Student: The target is a PTS sugar transporter from Enterococcus.

Target sequence: MEGREQVCFQLISNAGAARSACFEAIRHFKQGATDKGQELLKTSDNYYTEAHSWHGQLVKQEAGGDTVWMSLLLTHAEDLMMSAELTKAFAQEFIDLHQEVAQLKQVVQQLVPVAEY

Starting binder: NARRELREFLRPFKEAGINEYSRDWFLDALRLLRRRPGFGEISDDEFRRIFDEYFGDDDELRREFERILF

The predicted pose of the binder on its target:
Amino acid sequence: MEGREQVCFQLISNAGAARSACFEAIRHFKQGATDKGQELLKTSDNYYTEAHSWHGQLVKQEAGGDTVWMSLLLTHAEDLMMSAELTKAFAQEFIDLHQEVAQLKQVVQQLVPVAEY
Amino acid sequence: NARRELREFLRPFKEAGINEYSRDWFLDALRLLRRRPGFGEISDDEFRRIFDEYFGDDDELRREFERILF
């Protein structure tokens, strides 16, 4: 029981941080702070990898024939891992879209006279 | 030990940052952590002090931390 809860909190901490870092990265990219945004994407990747490692301990246990019984805490940890995975995937898509929009804005500004002429 | 568990839980969130999309979830999880065996050895003031080591400079988060956990 105590060892299972420690795995759950390691999952929650690492997956939660990975998810939070994705939102922070998006915010920094939108503000033009690209270097900080990239740093946060790497932070997210590192924490997601760590969460996956902790999750692997449960997978190994069940594959070895020792059933992993669910609890509300474990269910919450699993939901957070899936939420973090989805958030990571969409974070890159949003960043790519924002960069394309920013590039288009530059082209439009080059076509508009400085004094609105 | 409970102090180490708390710091290990908080550190990833300090490095990642906390925002409007993660704050309520983070504090709820922290409340659950506080109820683990061994955390009775940590006074409320020491729990606050360790939290403040990581997030004492975030006024909004600090207010919500106090409201939700105490």

Tutor: Every structure and every effect on binding here is a computed estimate, presumably reasonable but never measured.

Student: True or false: mutating the binder's Phe9 to Leu, Asn19 to Phe and Leu32 to Met would boost its affinity.

Tutor: False; predicted affinity drops sharply, so the start remains the working design. Binder Phe9, in helix 1, normally rests against target Phe9, Ile12 and Ser13, and Leu32, in helix 2, also meets target Phe9. Asn19, in a binder loop, hydrogen-bonds to target Glu24, which a phenyl ring cannot do. The variant has no reliably placed complex, so its contacts cannot identify the culprit.

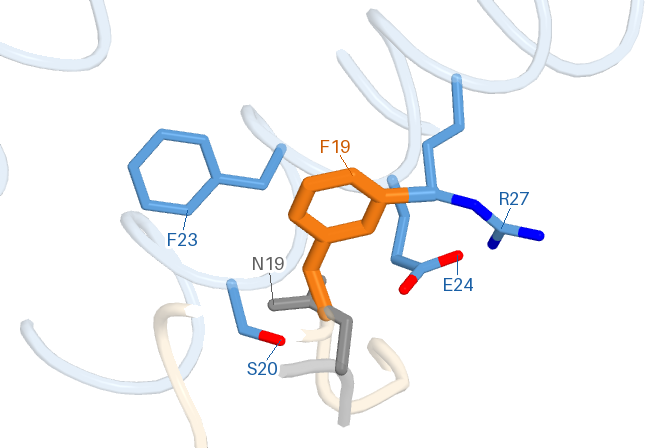
Asn19 to Phe, with the old side chain gray, the new one orange, and target Ser20, Phe23, Glu24 and Arg27 blue. Only one of the repeated predictions is pictured each time, with dashes for its possible hydrogen bonds; a bond that most other predictions lack is treated as absent in the text.

Student: What's the verdict on Phe13 to Arg with Tyr21 to Glu?

Tutor: Unfavourable, with much weaker predicted binding. Binder Phe13 lies over target Ser13, Gly16 and Ala17, small residues that leave room for a flat ring. The binder's loop residue Tyr21 leans on target Phe23. Swapping both rings for charges probably spoils that packing, though the new arrangement is too uncertain to read.

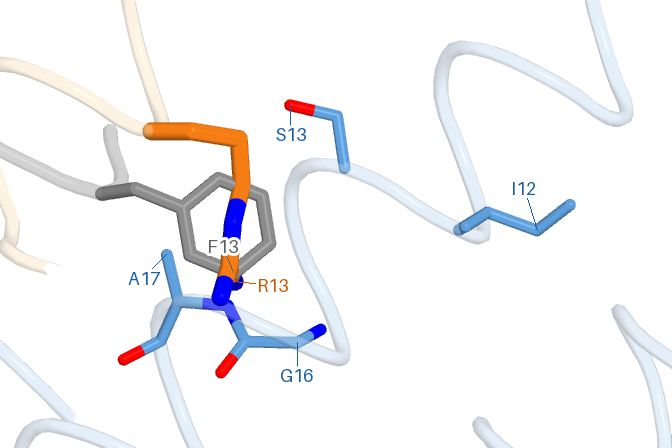
Phe13 to Arg, with target Ile12, Ser13, Gly16 and Ala17.

Student: Would Pro12 to Lys with Phe13 to Arg strengthen the binder's grip?

Tutor: No, it greatly weakens the modelled grip. Lys12 keeps proline's contact with target Tyr47 and hydrogen-bonds to target Asn14, while Arg13 bonds to the backbone of target Ile12. But binder Phe9 loses its packing against that isoleucine and its backbone bond to target Ser13. The new polar contacts seem a poor trade for nonpolar packing.

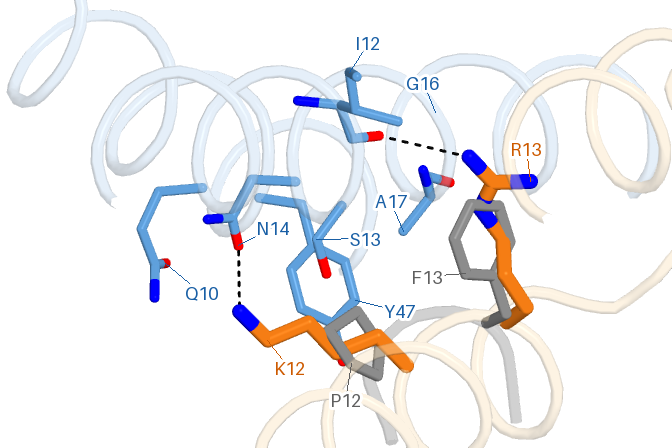
Pro12 to Lys and Phe13 to Arg, with target Ile12, Asn14, Gly16, Ala17 and Tyr47.

Student: True or false: Glu5 to Leu, Ala29 to Asp and Gly40 to Tyr would raise affinity.

Tutor: True, predicted affinity goes up, and all three mutations enter the working design. Binder position 5 had no steady partner, and as leucine it meets target Met1. In helix 2, Ala29 only grazed the target, whereas Asp29 sits against target Ile12 and His76 and hydrogen-bonds to the histidine. Tyr40, like the glycine before it, makes no lasting contact. Leu5 and Asp29 are both plausible contributors, but this trial cannot divide the credit.

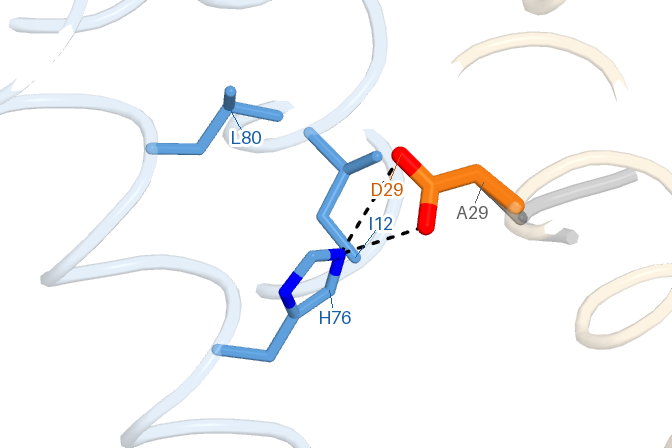
Ala29 to Asp, with target Ile12, His76 and Leu80.

Student: What's the verdict on Phe9 to Val with Asp29 to Arg?

Tutor: Unfavourable: computed binding is far weaker. Val9 holds on to target Ser13 but no longer reaches target Phe9 or Ile12. Arg29 still touches that isoleucine but gives up the bond to target His76. Valine is probably too short, and arginine cannot accept a hydrogen bond as aspartate does.

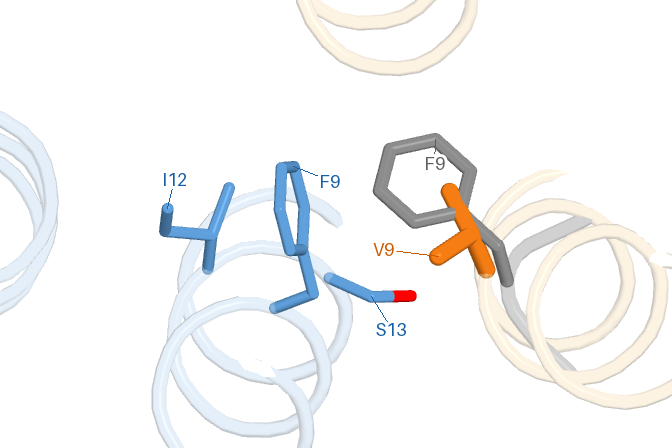
Phe9 to Val, with target Phe9, Ile12 and Ser13.

Student: Would Leu5 to Phe, Ala16 to Leu and Phe39 to Val tighten the grip?

Tutor: No, the predicted grip is far weaker, and no trustworthy bound arrangement emerges. In the working design, Leu5 touches target Met1, the loop residue Phe39 has no steady partner, and Ala16, in helix 1, nestles against target Ala17 and Ala21. Facing alanines let helices approach closely, so leucine may wedge them apart.

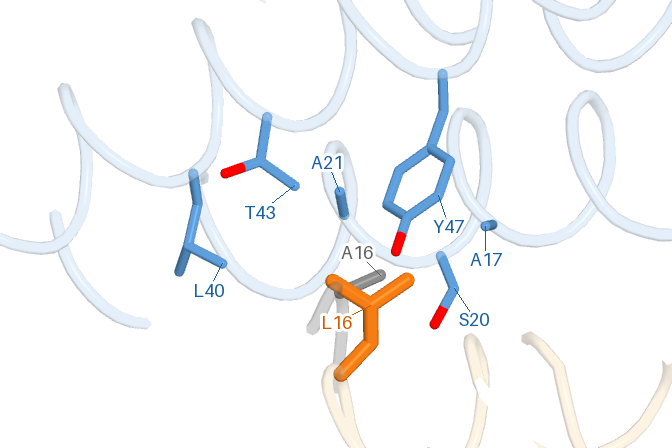
Ala16 to Leu, with target Ala17, Ser20, Ala21, Leu40 and Thr43.

Student: True or false: Ala16 to Gly with Asp29 to Phe would boost affinity.

Tutor: False; expected affinity falls steeply. Lacking the methyl group, Gly16 only brushes target Ala17 and Ala21. Phe29 spreads over target Phe9, Ile12, Leu73 and His76 but loses the hydrogen bond, and binder Phe9 and Leu32 both come off target Phe9. The added ring appears to displace existing packing.

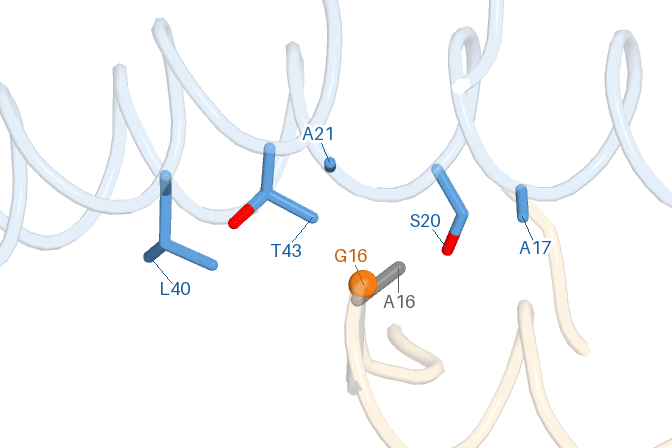
Ala16 to Gly, with target Ala17, Ser20, Ala21, Leu40 and Thr43.

Student: What's the verdict on Phe9 to Gln, Glu15 to Arg and Arg36 to Glu?

Tutor: Unfavourable, with a large predicted loss. Gln9 bonds to the backbone of target Phe9 but leaves target Ile12 and Ser13. Arg15 stays against target Tyr47 without glutamate's hydrogen bond. The binder's loop residue Arg36 had a salt bridge with target Glu5, and Glu36 instead brings two negative charges together, which likely repel.

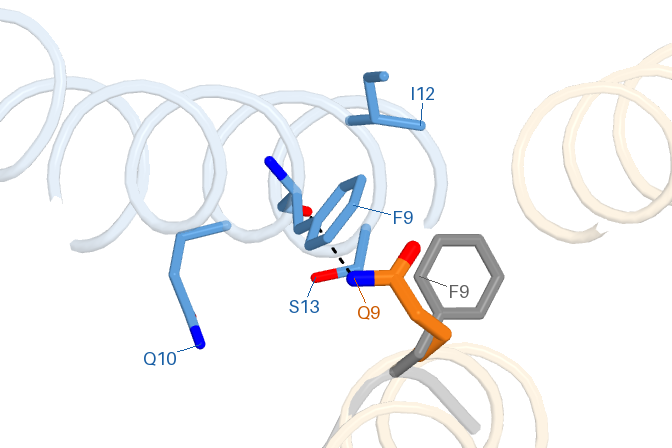
Phe9 to Gln, with target Phe9, Gln10, Ile12 and Ser13.

Student: Would Phe9 to His, Asn19 to Val and Ser22 to Gln strengthen the hold?

Tutor: No, the modelled hold weakens. His9 still lies against target Phe9 and Ser13 but misses target Ile12, so a smaller, polar ring may be only a partial substitute. In the binder's loop, Val19 meets target Phe23 and Glu24, bonding to the latter through backbone. Gln22 trades serine's hydrogen bond with target Ser20 for one with target Arg19, which loses its bond to binder Tyr21.

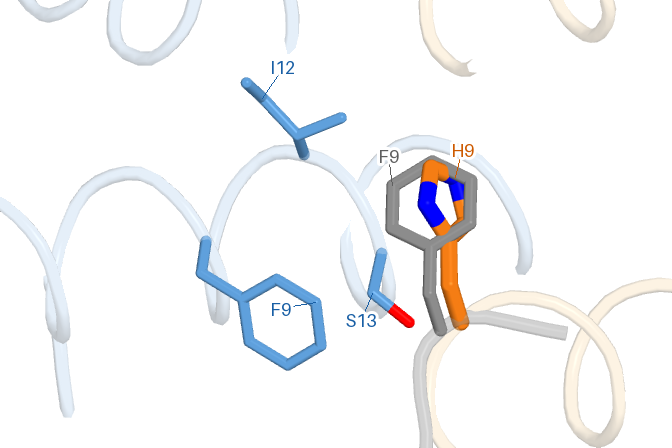
Phe9 to His, with target Phe9, Ile12 and Ser13.

Student: True or false: Phe9 to Leu, Glu15 to Gln and Arg36 to Thr would increase affinity.

Tutor: False; computed affinity goes far down. Leu9, like valine, keeps only target Ser13, suggesting that being hydrophobic is not enough here. Gln15 retains the hydrogen bond to target Tyr47 but not the packing. Thr36 touches target Phe9 and Leu73 and forfeits the salt bridge.

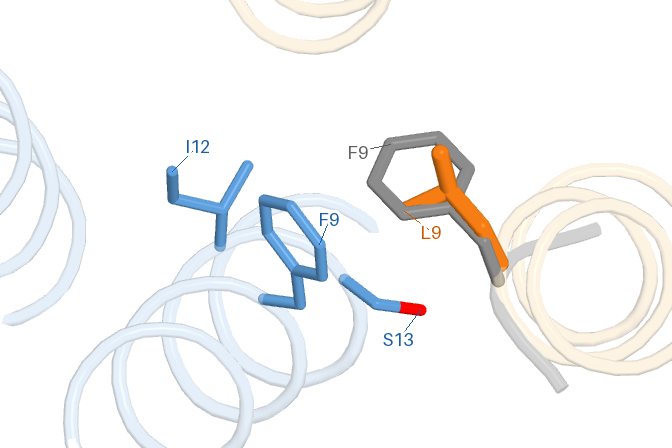
Phe9 to Leu, with target Phe9, Ile12 and Ser13.

Student: What's the verdict on Glu15 to Leu with Tyr21 to Phe?

Tutor: Unfavourable, with weaker predicted binding. Phe21 preserves both of tyrosine's contacts, the backbone bond to target Arg19 and the packing with target Phe23. Leu15 rests on target Tyr47 but cannot hydrogen-bond to its hydroxyl. That is the visible loss, although a cost from the other mutation cannot be excluded.

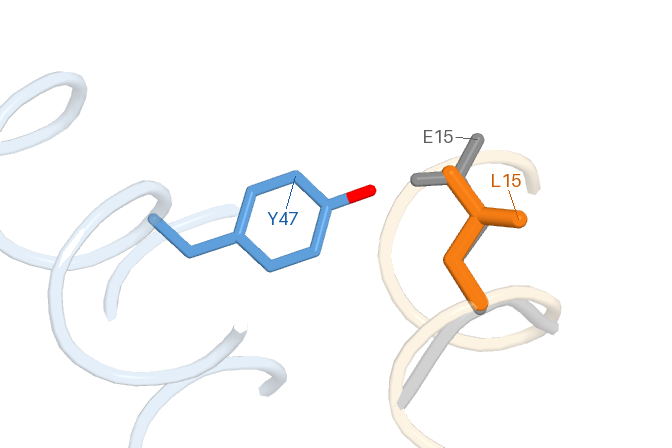
Glu15 to Leu, with target Tyr47.

Student: Would Glu8 to Asp with Asp29 to Asn improve the grip?

Tutor: No, the grip is predicted to loosen. Binder Glu8, in helix 1, hydrogen-bonds to target Gln10, which the shorter Asp8 scarcely reaches. Asn29 keeps the contact with target Ile12 and the bond to target His76, but no longer packs against the histidine. Lost reach, lost charge or both could be responsible.

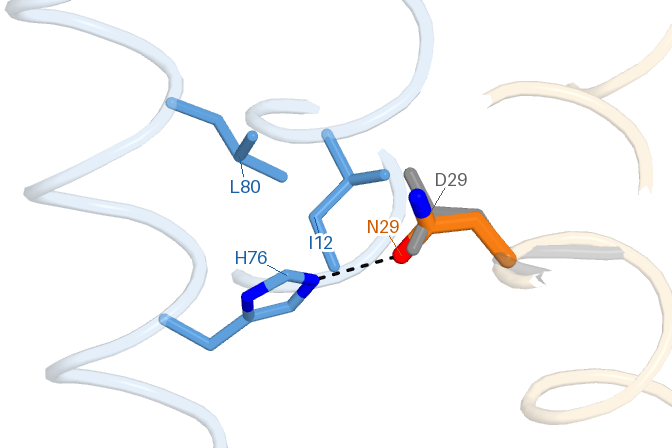
Asp29 to Asn, with target Ile12, His76 and Leu80.

Student: True or false: Pro12 to Phe, Ala16 to Leu and Tyr21 to Val would boost affinity.

Tutor: False; predicted affinity plunges, and the binder cannot be placed with any certainty. Judging from the old contacts alone, bulkier replacements for binder Pro12 and Ala16 may crowd target Tyr47, Ala17 and Ala21, while Val21 offers target Phe23 no ring.

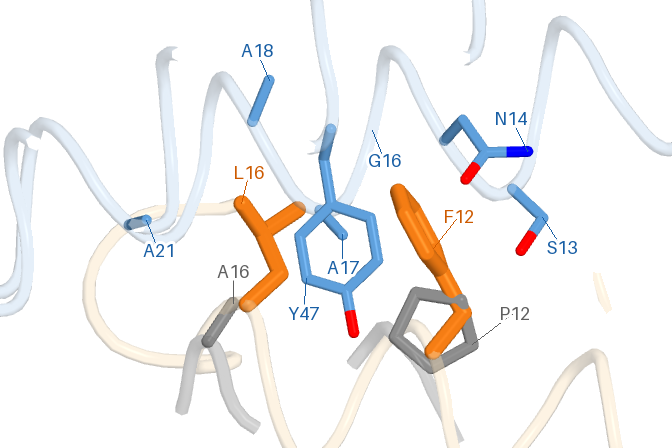
Pro12 to Phe and Ala16 to Leu, laid onto the earlier design's pose, with target Asn14, Ala17, Ala21 and Tyr47.

Student: What's the verdict on Asp29 to Phe with Arg36 to Tyr?

Tutor: Unfavourable: modelled binding weakens. Both new rings reach target Phe9 and Leu73, but binder Leu32 loses its place on that phenylalanine. The salt bridge to target Glu5 becomes a hydrogen bond, and target His76 bonds to binder Trp25 instead of position 29. Extra aromatic surface apparently does not repay the loss of the two charged residues.

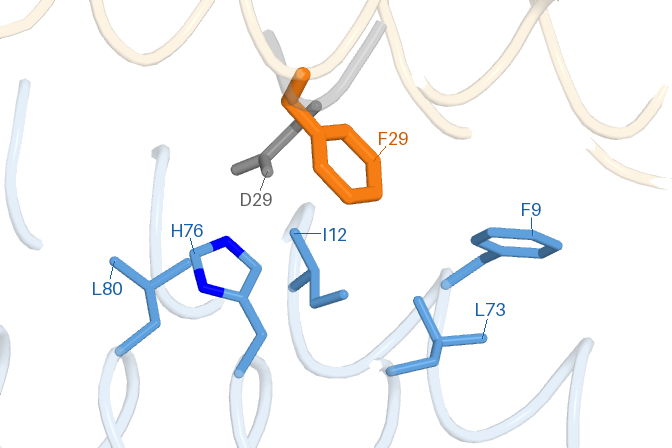
Asp29 to Phe, with target Phe9, Ile12, Leu73 and His76.

Student: Would Glu8 to Ser with Asn19 to Ser strengthen the grip?

Tutor: Yes, it strengthens predicted binding, and both mutations join the working design. Ser8 keeps the hydrogen bond to target Gln10, so length alone cannot explain why aspartate loses it. Ser19 gives up asparagine's bond to target Glu24 but still touches it, adding packing with target Phe23 and a backbone bond to target Ser20. Binder Ser22 also gains a bond to target Arg19. The loop may settle more snugly, though either mutation could supply the gain.

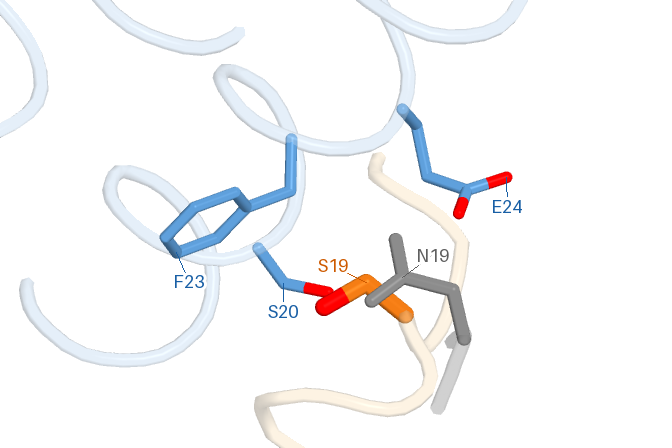
Asn19 to Ser, with target Ser20, Phe23 and Glu24.

Student: True or false: Glu15 to Arg with Ala16 to Gly would raise affinity.

Tutor: False; expected affinity goes down. Arg15 again touches target Tyr47 without a hydrogen bond, and Gly16 loses alanine's close fit against target Ala17 and Ala21. Binder Ser22 also drops its bond to target Ser20. Glycine's flexibility might additionally loosen the end of helix 1.

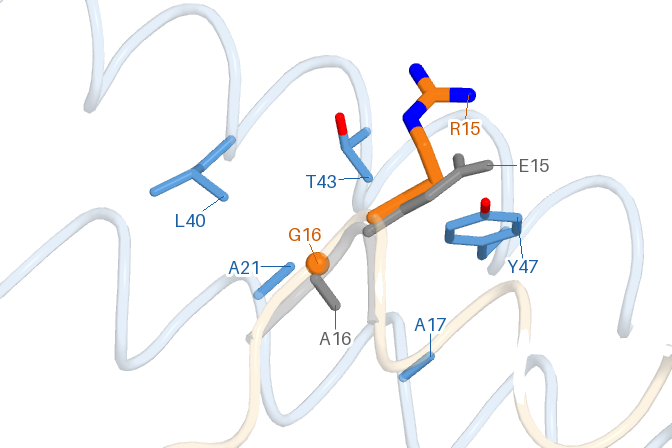
Glu15 to Arg and Ala16 to Gly, with target Ala17, Ala21 and Tyr47.

Student: What's the verdict on Phe13 to Arg with Asp24 to Gly?

Tutor: Unfavourable, with far weaker computed binding. Arg13 again bonds to the backbone of target Ile12, while binder Phe9 loses its packing with target Phe9 and its bond to target Ser13. Binder position 24 has no steady contact before or after, though glycine could destabilise helix 2. Every trial with Arg13 fares much worse, which suggests this patch suits a nonpolar ring better than a charge.

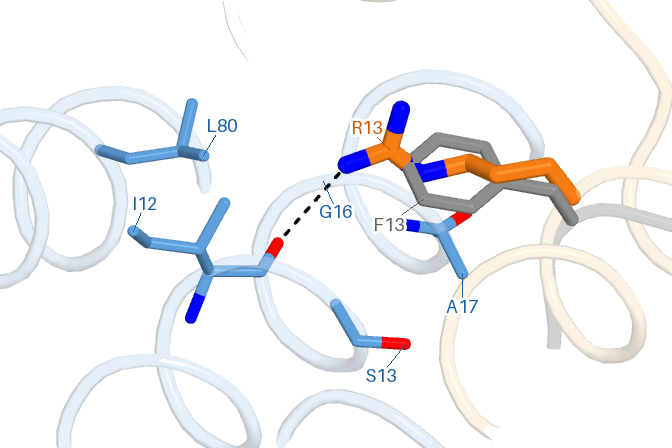
Phe13 to Arg, with target Ile12, Ser13, Gly16 and Ala17.

Student: Which design comes out best overall?

Tutor: The working design carrying Glu5 to Leu, Glu8 to Ser, Asn19 to Ser, Ala29 to Asp and Gly40 to Tyr. It is predicted to bind far better than the start, and its interface is modelled with confidence.

Final binder: NARRLLRSFLRPFKEAGISEYSRDWFLDDLRLLRRRPGFYEISDDEFRRIFDEYFGDDDELRREFERILF

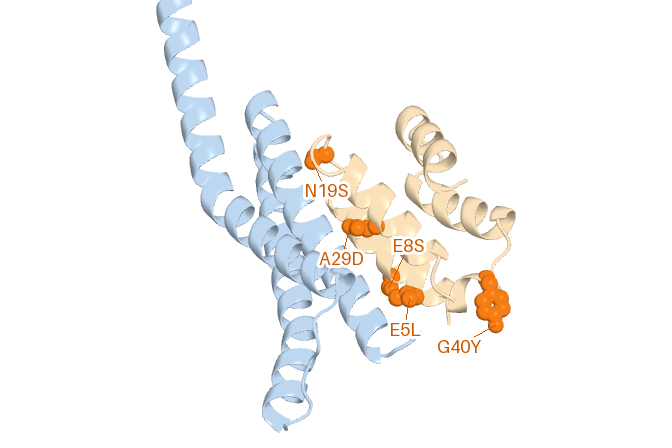
The whole final complex, with the target pale blue, the binder pale orange, and side chains that differ from the start as orange spheres.

Student: So what does this target want from a binder?

Tutor: Mutations come in groups throughout, so each preference is an inference. The predictions favour phenylalanines at binder positions 9 and 13, covering target Phe9, Ile12, Ser13, Gly16 and Ala17, and an alanine at 16 facing the target's alanines. Binder Leu32 and Leu33 also cover target Phe9, while binder Leu5, Pro12, Tyr21 and Trp25 meet target Met1, Tyr47, Phe23 and His76, respectively.

Around that core they favour matched polar partners: binder Glu15 for target Tyr47, Asp29 for target His76, and Arg36 for target Glu5. Serines suit binder position 8, beside target Gln10, and loop positions 19 and 22, beside target Ser20.

They disfavour designs with smaller or polar residues at binder position 9, arginine at 13, leucine or glycine at 16, or replacements for the charged residues at 15, 29 and 36. Above all, they argue against gaining a new contact at the expense of the packing around target Phe9 and Ile12.